# Editing a minibinder against a CheW-like domain

The binder covers a mixed surface on a CheW-like domain protein from Oceanospirillales: nonpolar strand residues, bordered by loops and short helical stretches that supply polar and charged groups. The 69-residue minibinder meets it mainly with two helices.

Target: MSEDLKSEQQLASMLVPLTDSLLLVPGTVIAEIIGWQQPEPVEGKPDWYLGEVSWRGLKLPLVSFERAGNGTMKERAEETRLAIVNGISGKSELPFYALIIQGIPRTLRLSGRDVTASEQSAASEIIKMHVKASGATAAIPDLDKLEDLLTVNQ

Starting binder: MRLRPLPVPAEEVEELIELYRRELGADVVAVLEGDDGAFYPRLPDGSYVRVSRRELYKAFIEFLIEENR

Predicted starting complex, target first:
Amino acid sequence: MSEDLKSEQQLASMLVPLTDSLLLVPGTVIAEIIGWQQPEPVEGKPDWYLGEVSWRGLKLPLVSFERAGNGTMKERAEETRLAIVNGISGKSELPFYALIIQGIPRTLRLSGRDVTASEQSAASEIIKMHVKASGATAAIPDLDKLEDLLTVNQ
Amino acid sequence: MRLRPLPVPAEEVEELIELYRRELGADVVAVLEGDDGAFYPRLPDGSYVRVSRRELYKAFIEFLIEENR
């Protein structure tokens, strides 16, 4: 018997739409997709910290991945959503946070044969690598670096 | 500590079971979620291994990018 079972192993994943790009993350990274909320402003924060939003009785930071990577974010549109993220860093002050996103993430199940690393250099310090996944160009975010920015921002 | 089923379909739990079998080199039989937000693969002897969300994220990247054929 060949190793067909291993070659057929898949993992639930999401392609998360941003202004001009897609993020690729495991499905377990996203806690919930919710509609737009106008964030409550917070003074003294960088431009990628959009403010705070309410979710399930918690106040969460709302951030722009594009701006945190020194890119641009488009204006709020009808498709704009918030993705509630399960923090990966284990920091007690950041169990969740929200990303502004530009549409409904596409769920898909990926194997290693569906994904190839792109030859392009990472476009920002919060991108770990660029990939092609099932024909789509996407970026795998460096969520450790993003979450460090969120907990050390001053 | 309370352990609970993951809020995902059963086939996604089976995928995580197989991922952790590979990562831990052990016959993982279940994967649960703890109140601390971490994952808890269960071994046949009834013990659990704590796996952080960071460790799962790392395993996800390794799974998709490494050539395992």
């Amino acid at each position: 018997m060949s190793e067909d079972l291993k070659s057929e192993q898949q993992l639930a994943s999401m392609l998360v739409p941003l202004t001009d790009s897609l993020l690729l993350v495991p499905g377990t990274v996203i806690a919930e997709i919710i509609g737009w909320q106008q964030p409550e402003p917070v003074e003294g924060k960088p431009d990628w910290y959009l403010g705070e939003v309410s979710w399930r009785g918690l106040k969460l930071p709302l951030v722009s991945f594009e701006r945190a990577g020194n890119g641009t974010m488009k204006e709020r549109a009808e498709e704009t959503r918030l993705a509630i993220v399960n923090g990966i860093s284990g920091k007690s002050e950041l169990p969740f946070y929200a990303l502004i996103i530009q549409g409904i993430p596409r769920t898909l199940r990926l194997s290693g044969r569906d994904v190839t690393a792109s030859e392009q250099s990472a476009a920002s310090e919060i991108i770990k690598m660029h990939v092609k996944a099932s024909g789509a160009t996407a970026a795998i975010p460096d969520l450790d670096k993003l979450e460090d920015l969120l907990t050390v921002n001053q | 500590m309370r352990l609970r089923p993951l809020p995902v379909p059963a086939e996604e739990v089976e995928e995580l079971i197989e991922l952790y079998r590979r990562e831990l080199g052990a016959d993982v039989v279940a994967v649960l979620e703890g109140d601390d937000g971490a994952f808890y693969p269960r071994l046949p002897d009834g013990s659990y291994v704590r796996v952080s969300r960071r460790e799962l994220y790392k395993a996800f990247i390794e799974f998709l990018i490494e050539e395992n054929r």

All structures here are modeled, so every effect on binding is a prediction, not a measurement. Each variant is built on and compared with the baseline, the best design so far. Target residues are labeled as such; all others belong to the binder.

## 1. F60L+R69I

F60, on the second helix, packs against target S13, V25 and P26; terminal R69 has no steady contact. By the model, the variant is far less likely to bind. L60 touches target L11 and P26 but loses S13 and V25. Leucine probably fills this site less well than a ring, though R69I may contribute.

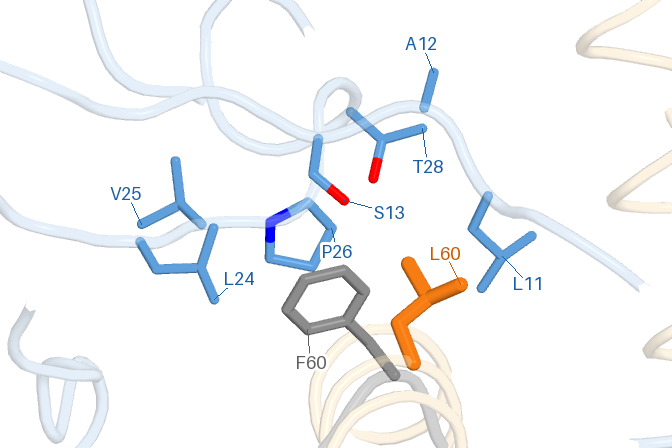
F60L near target L11, S13, V25 and P26, with the old side chain gray, the new one orange and target residues blue. Throughout, dashed lines are the polar contacts of just the one model drawn; some don't hold up in repeat predictions, and the text doesn't count them.

## 2. E12L+R54L

E12, on the first helix, rests on target A12. R54, on the second, forms a salt bridge with target D144 and a backbone hydrogen bond with target I88. Binding becomes far less likely in the model, which finds no reliable placement for the binder. Leucine cannot pair with aspartate, a plausible but unisolated cause.

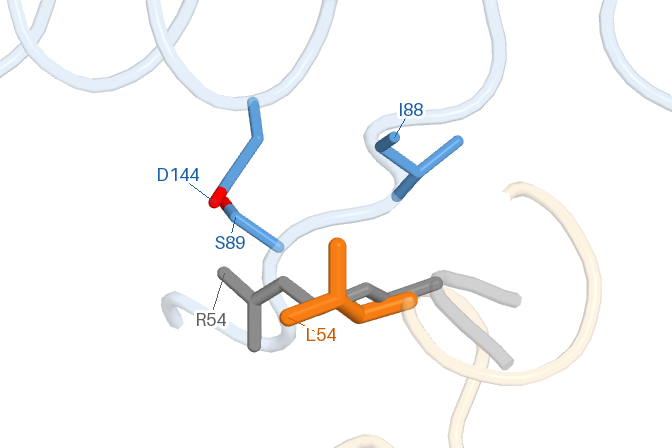
R54L beside target I88, S89 and D144.

## 3. R54K+L64I

R54 contacts target I88, S89 and D144, while L64, further along the helix, packs against target L110, S111 and V115. The model rates this pair much less likely to bind. K54 keeps the salt bridge but leaves target S89, and I64 retains only target V115. Both edits preserve chemical class, so reach and shape probably matter.

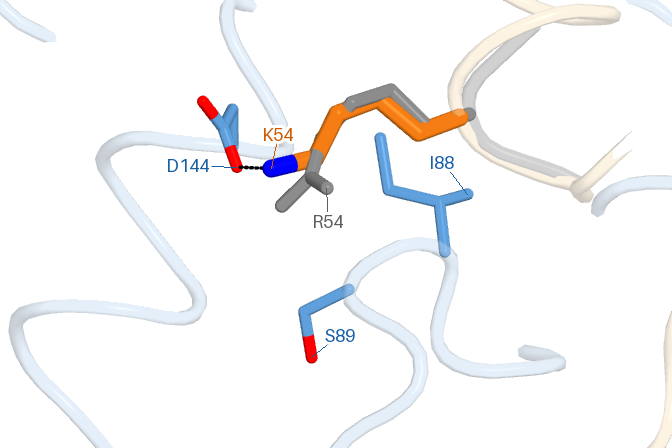
R54K with target I88, S89 and D144.

## 4. E11Q+L64G

E11, on the first helix, grazes target R109; L64 sits against target L110, S111 and V115. The predicted chance of binding falls sharply. Q11 packs on target R109, but G64 holds no steady contact. Glycine likely leaves the patch uncovered and may weaken the helix.

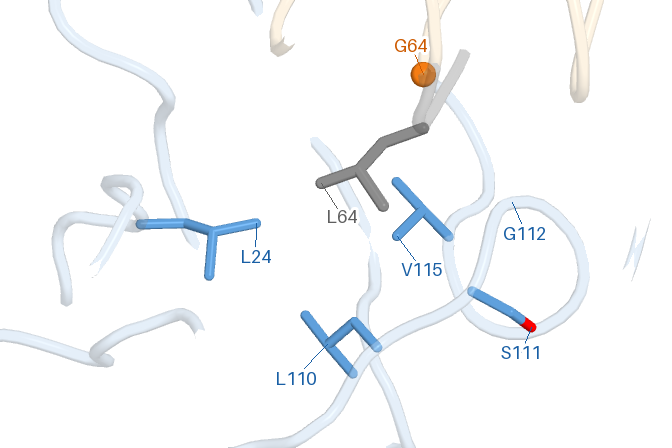
L64G facing target L110, S111 and V115.

## 5. F39S+I61Y

F39, on a strand, touches target T28, and I61 lies against target K128 and I140. By the model, the variant is about as likely to bind, and the baseline stays. S39 loses its contact. Y61 keeps target I140, trades K128 for P26, and hydrogen-bonds to the target L24 backbone. Both edits may be tolerated, or a gain may offset a loss.

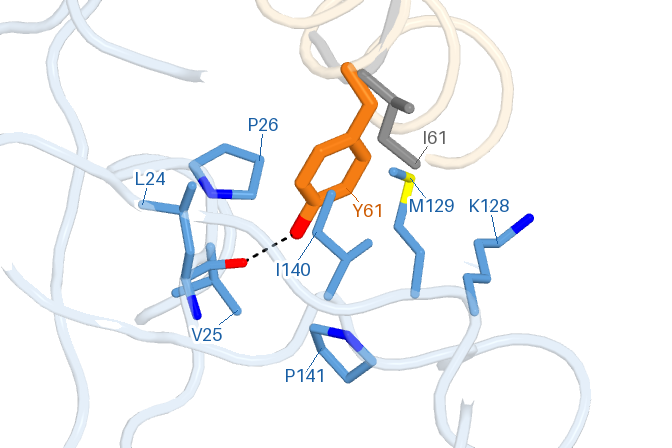
I61Y among target L24, P26, K128 and I140.

## 6. E12L+Y57I

E12 touches target A12. Y57 nestles among target P26, V29, I88 and L143 and hydrogen-bonds to the target P141 backbone. The variant is far less likely to bind, by the model, and its position on the target is uncertain. Isoleucine lacks tyrosine's reach and hydroxyl, which may explain this, although E12L is also present.

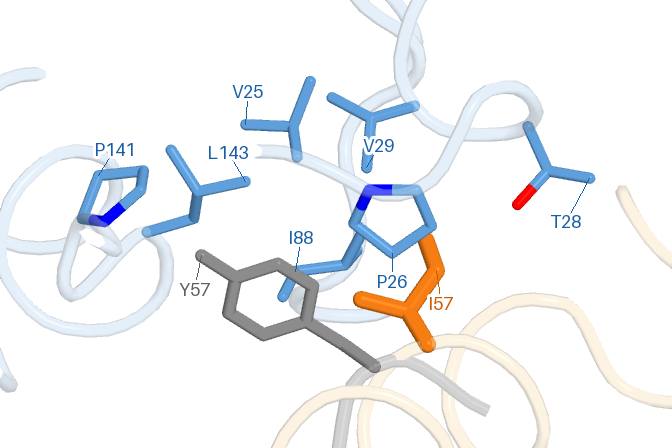
Y57I amid target P26, V29, I88, P141 and L143.

## 7. E15L+L19A

E15 ties the first helix to target Q9 and A12 through hydrogen bonds and to target R109 through a salt bridge. L19 packs on target L11. Modeled binding is much less likely, with no dependable arrangement of the complex. The edits remove a polar anchor and shrink a nonpolar neighbor, and either could unseat this helix.

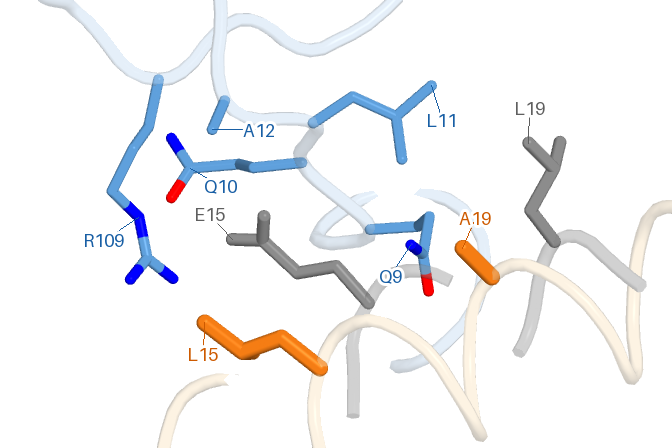
E15L and L19A near target Q9, L11, A12 and R109, with the variant laid onto the earlier design's pose.

## 8. F39E+F60M

F39 leans on target T28, and F60 covers target S13, V25 and P26. The model makes this variant far less likely to bind. E39 has no steady partner, and M60, like leucine earlier, reaches only target L11 and P26. The repeated pattern suggests that position 60 needs a broad ring, though the new charge at 39 could also cost.

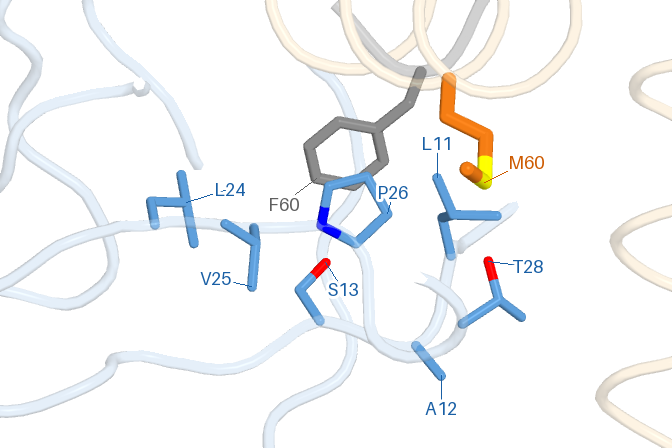
F60M beside target L11, S13, V25 and P26.

## 9. E11K+I61E

E11 only brushes target R109; I61 packs against target K128 and I140. The likelihood of binding drops steeply in the model. K11 puts a positive charge beside target R109, and E61 forms a salt bridge with target K128 but loses I140. The new ion pair apparently cannot repay the repulsion, the lost nonpolar packing, or both.

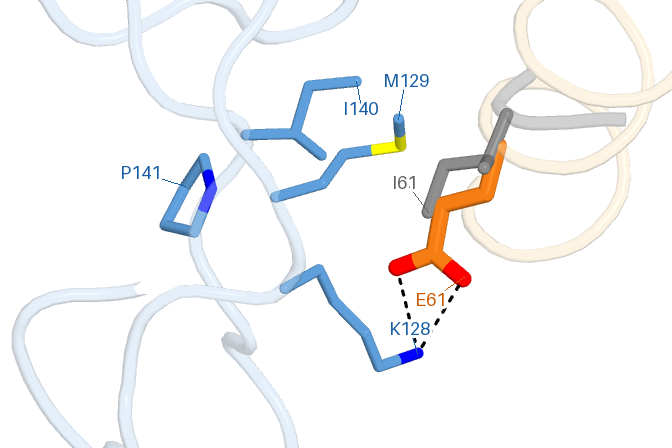
I61E with target K128 and I140.

## 10. R53L+Y57F

R53 hydrogen-bonds to the target T28 backbone and packs on target N86 and I88. One turn along, Y57 bonds to the target P141 backbone. This pair is predicted to be far less likely to bind. L53 keeps its packing and F57 still finds nonpolar neighbors, including target P26 and L143, but both hydrogen bonds vanish. Packing alone seems insufficient here.

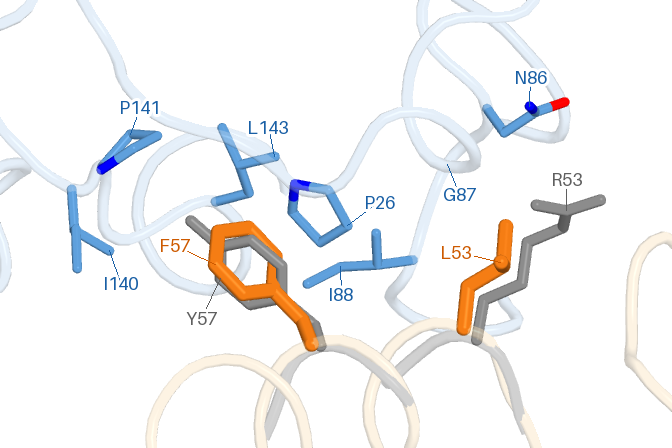
Y57F and R53L near target P26, N86, I88, P141 and L143.

## 11. E18R+L56F

E18, on the first helix, touches target Q9, and L56, on the second, touches target T28. By the model, the variant is more likely to bind, and both edits enter the baseline. R18 hydrogen-bonds to target Q9, while F56 packs on target P26. Arginine is a long hydrogen-bond donor and aromatic rings pack well on proline, so either may be responsible.

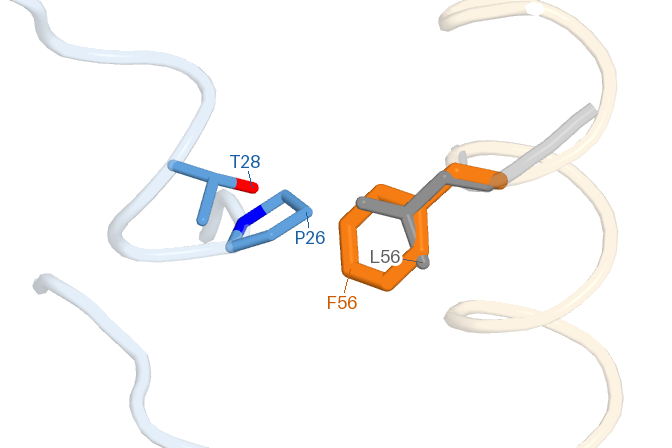
L56F next to target P26 and T28.

## 12. E15Q+R54I

E15 pairs with target R109 and bonds to target Q9 and A12; R54 pairs with target D144. Binding is far less likely by the model, which cannot settle on a bound arrangement. Both edits remove a charge, suggesting that at least one of these salt bridges helps position the binder.

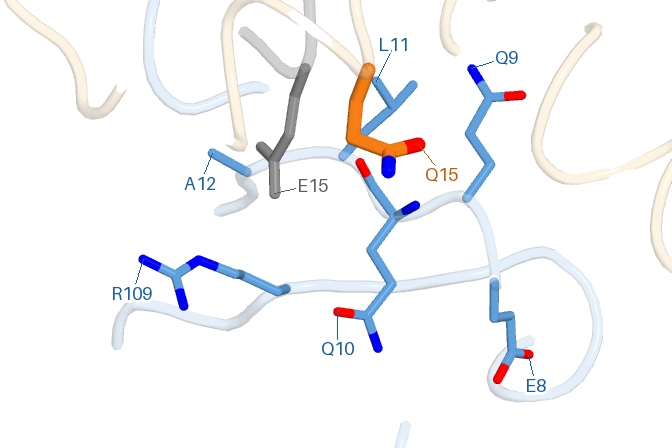
E15Q near target Q9, Q10, L11, A12 and R109.

## 13. E12L+F56Y

In this baseline E12 touches target A12 and forms a salt bridge with target R109, while F56 lies on target P26. The model judges the variant much less likely to bind. Y56 packs on target P26 and T28, but L12 scarcely reaches the target, and R18 loses its bond to target Q9. The missing salt bridge is a likely cause, though the added hydroxyl is not ruled out.

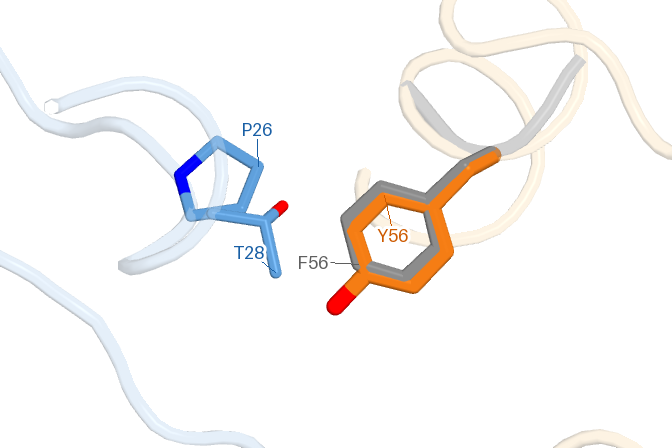
F56Y against target P26 and T28.

## 14. L16I+F60W

L16, on the first helix, grazes target L11; F60 now contacts target L11, S13, V25 and P26. The variant is more likely to bind, by the model, and becomes the baseline. I16 remains marginal. W60 keeps the old contacts, adds target L24 and I140, and hydrogen-bonds to target S13. Its larger ring and NH group plausibly suit this site, although the two edits are not separated.

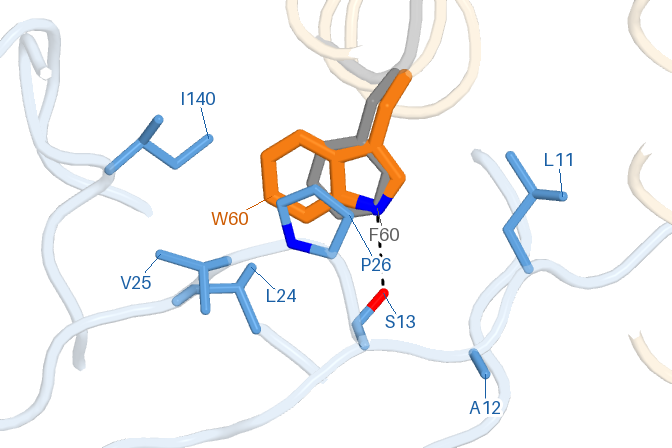
F60W among target L11, S13, L24, V25, P26 and I140.

## 15. E12M+L64K

E12 pairs with target R109, and L64 covers target L110, S111 and V115. Predicted binding becomes far less likely. M12 touches target A12 and G27 but has no salt bridge, and K64 leaves its patch for target L11. As with isoleucine and glycine, losing leucine's fit at 64 may be costly, here with an added charge.

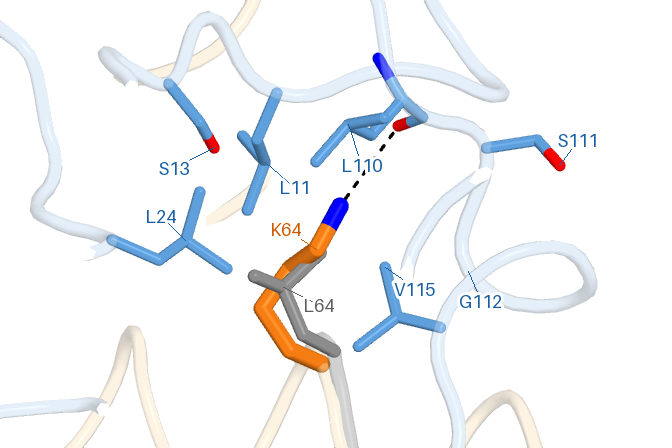
L64K near target L11, L110, S111 and V115.

## 16. P9S+E14R

Neither P9, in a loop, nor E14, on the first helix, has a steady target contact. The modeled likelihood of binding is essentially unchanged, and neither edit is kept. S9 and R14 also stay clear of the target, which probably explains the tolerance.

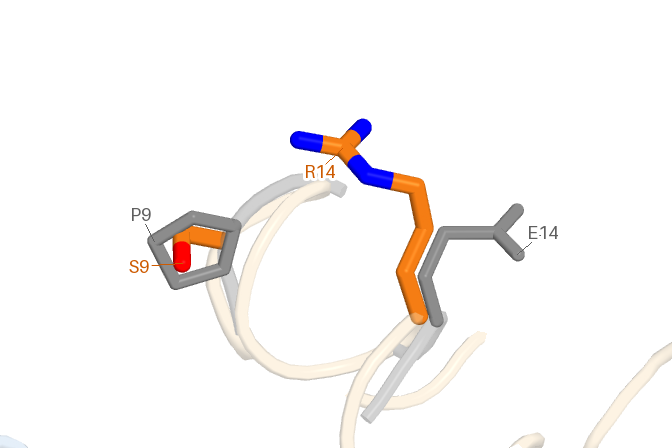
P9S and E14R, with no target residue close enough to be drawn.

## 17. E11Q+F56I

E11 skims target R109, and F56 now spans target P26 and T28. By the model, this variant is far less likely to bind. Q11 has no steady contact, I56 only grazes target T28, and E15 loses its bonds to target Q9 and Q10. The shorter side chain at 56 probably leaves the target proline uncovered, though E11Q may share the cost.

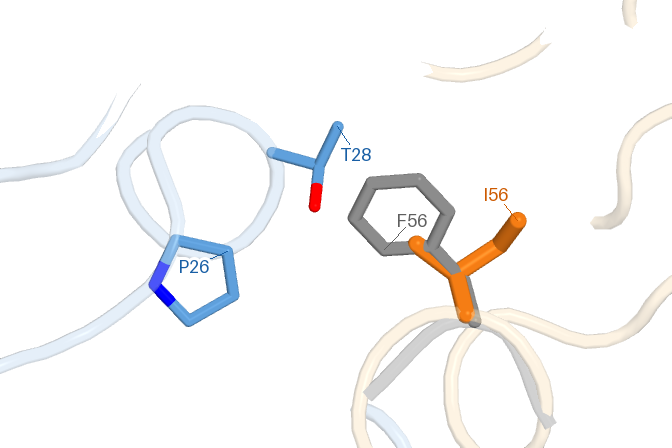
F56I beside target P26 and T28.

## 18. F39M+F56D

F39 touches target T28, and F56 covers target P26 and T28. The model finds the variant much less likely to bind. M39 keeps its contact, while D56 hydrogen-bonds to target T28 but loses P26. A small charged group is probably a poor substitute for a ring on this proline.

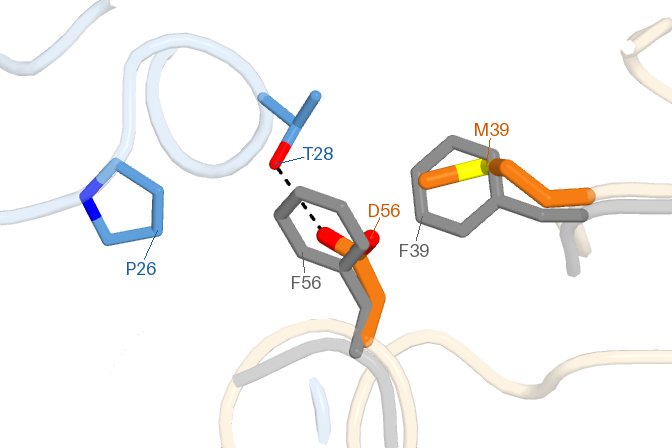
F56D and F39M near target P26 and T28.

## The resulting design

The best design is variant 14, carrying L16I+E18R+L56F+F60W. By the model, it is far more likely to bind than the start, and its predicted interface is confident.

Final binder: MRLRPLPVPAEEVEEIIRLYRRELGADVVAVLEGDDGAFYPRLPDGSYVRVSRREFYKAWIEFLIEENR

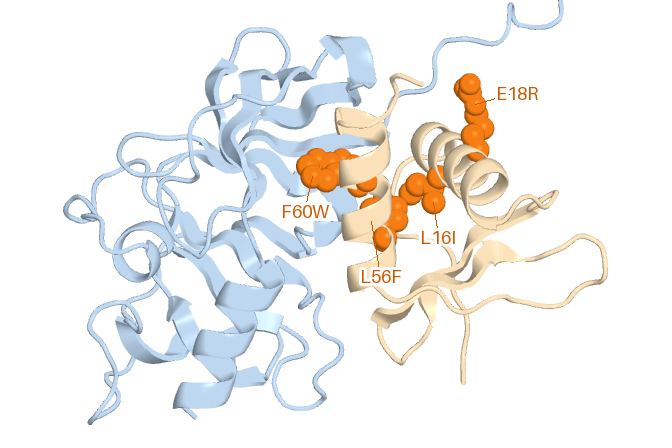
The whole final complex, with the target pale blue, the binder pale orange and side chains that differ from the start as orange spheres.

## What this target wants

Because the edits come in pairs, preferences at single positions are inferences. The predictions favor an aromatic cluster around target P26: phenylalanine at 56, tyrosine at 57 with its bond to the target P141 backbone, and tryptophan at 60 bonding to target S13. They also favor leucine at 64 against target L110 and V115, and an uncharged side chain at 61, isoleucine or tyrosine, on target I140.

Around this core, they favor glutamates at 12 and 15 near target R109 and the Q9–A12 stretch, and arginines at 18, 53 and 54, facing target Q9, the T28 backbone and D144 respectively. Positions 9 and 14 appear tolerant.

The predictions argue against shrinking the aromatic residues in that cluster, placing charges on the nonpolar patches, putting lysine beside target R109, and replacing the polar anchors with nonpolar side chains.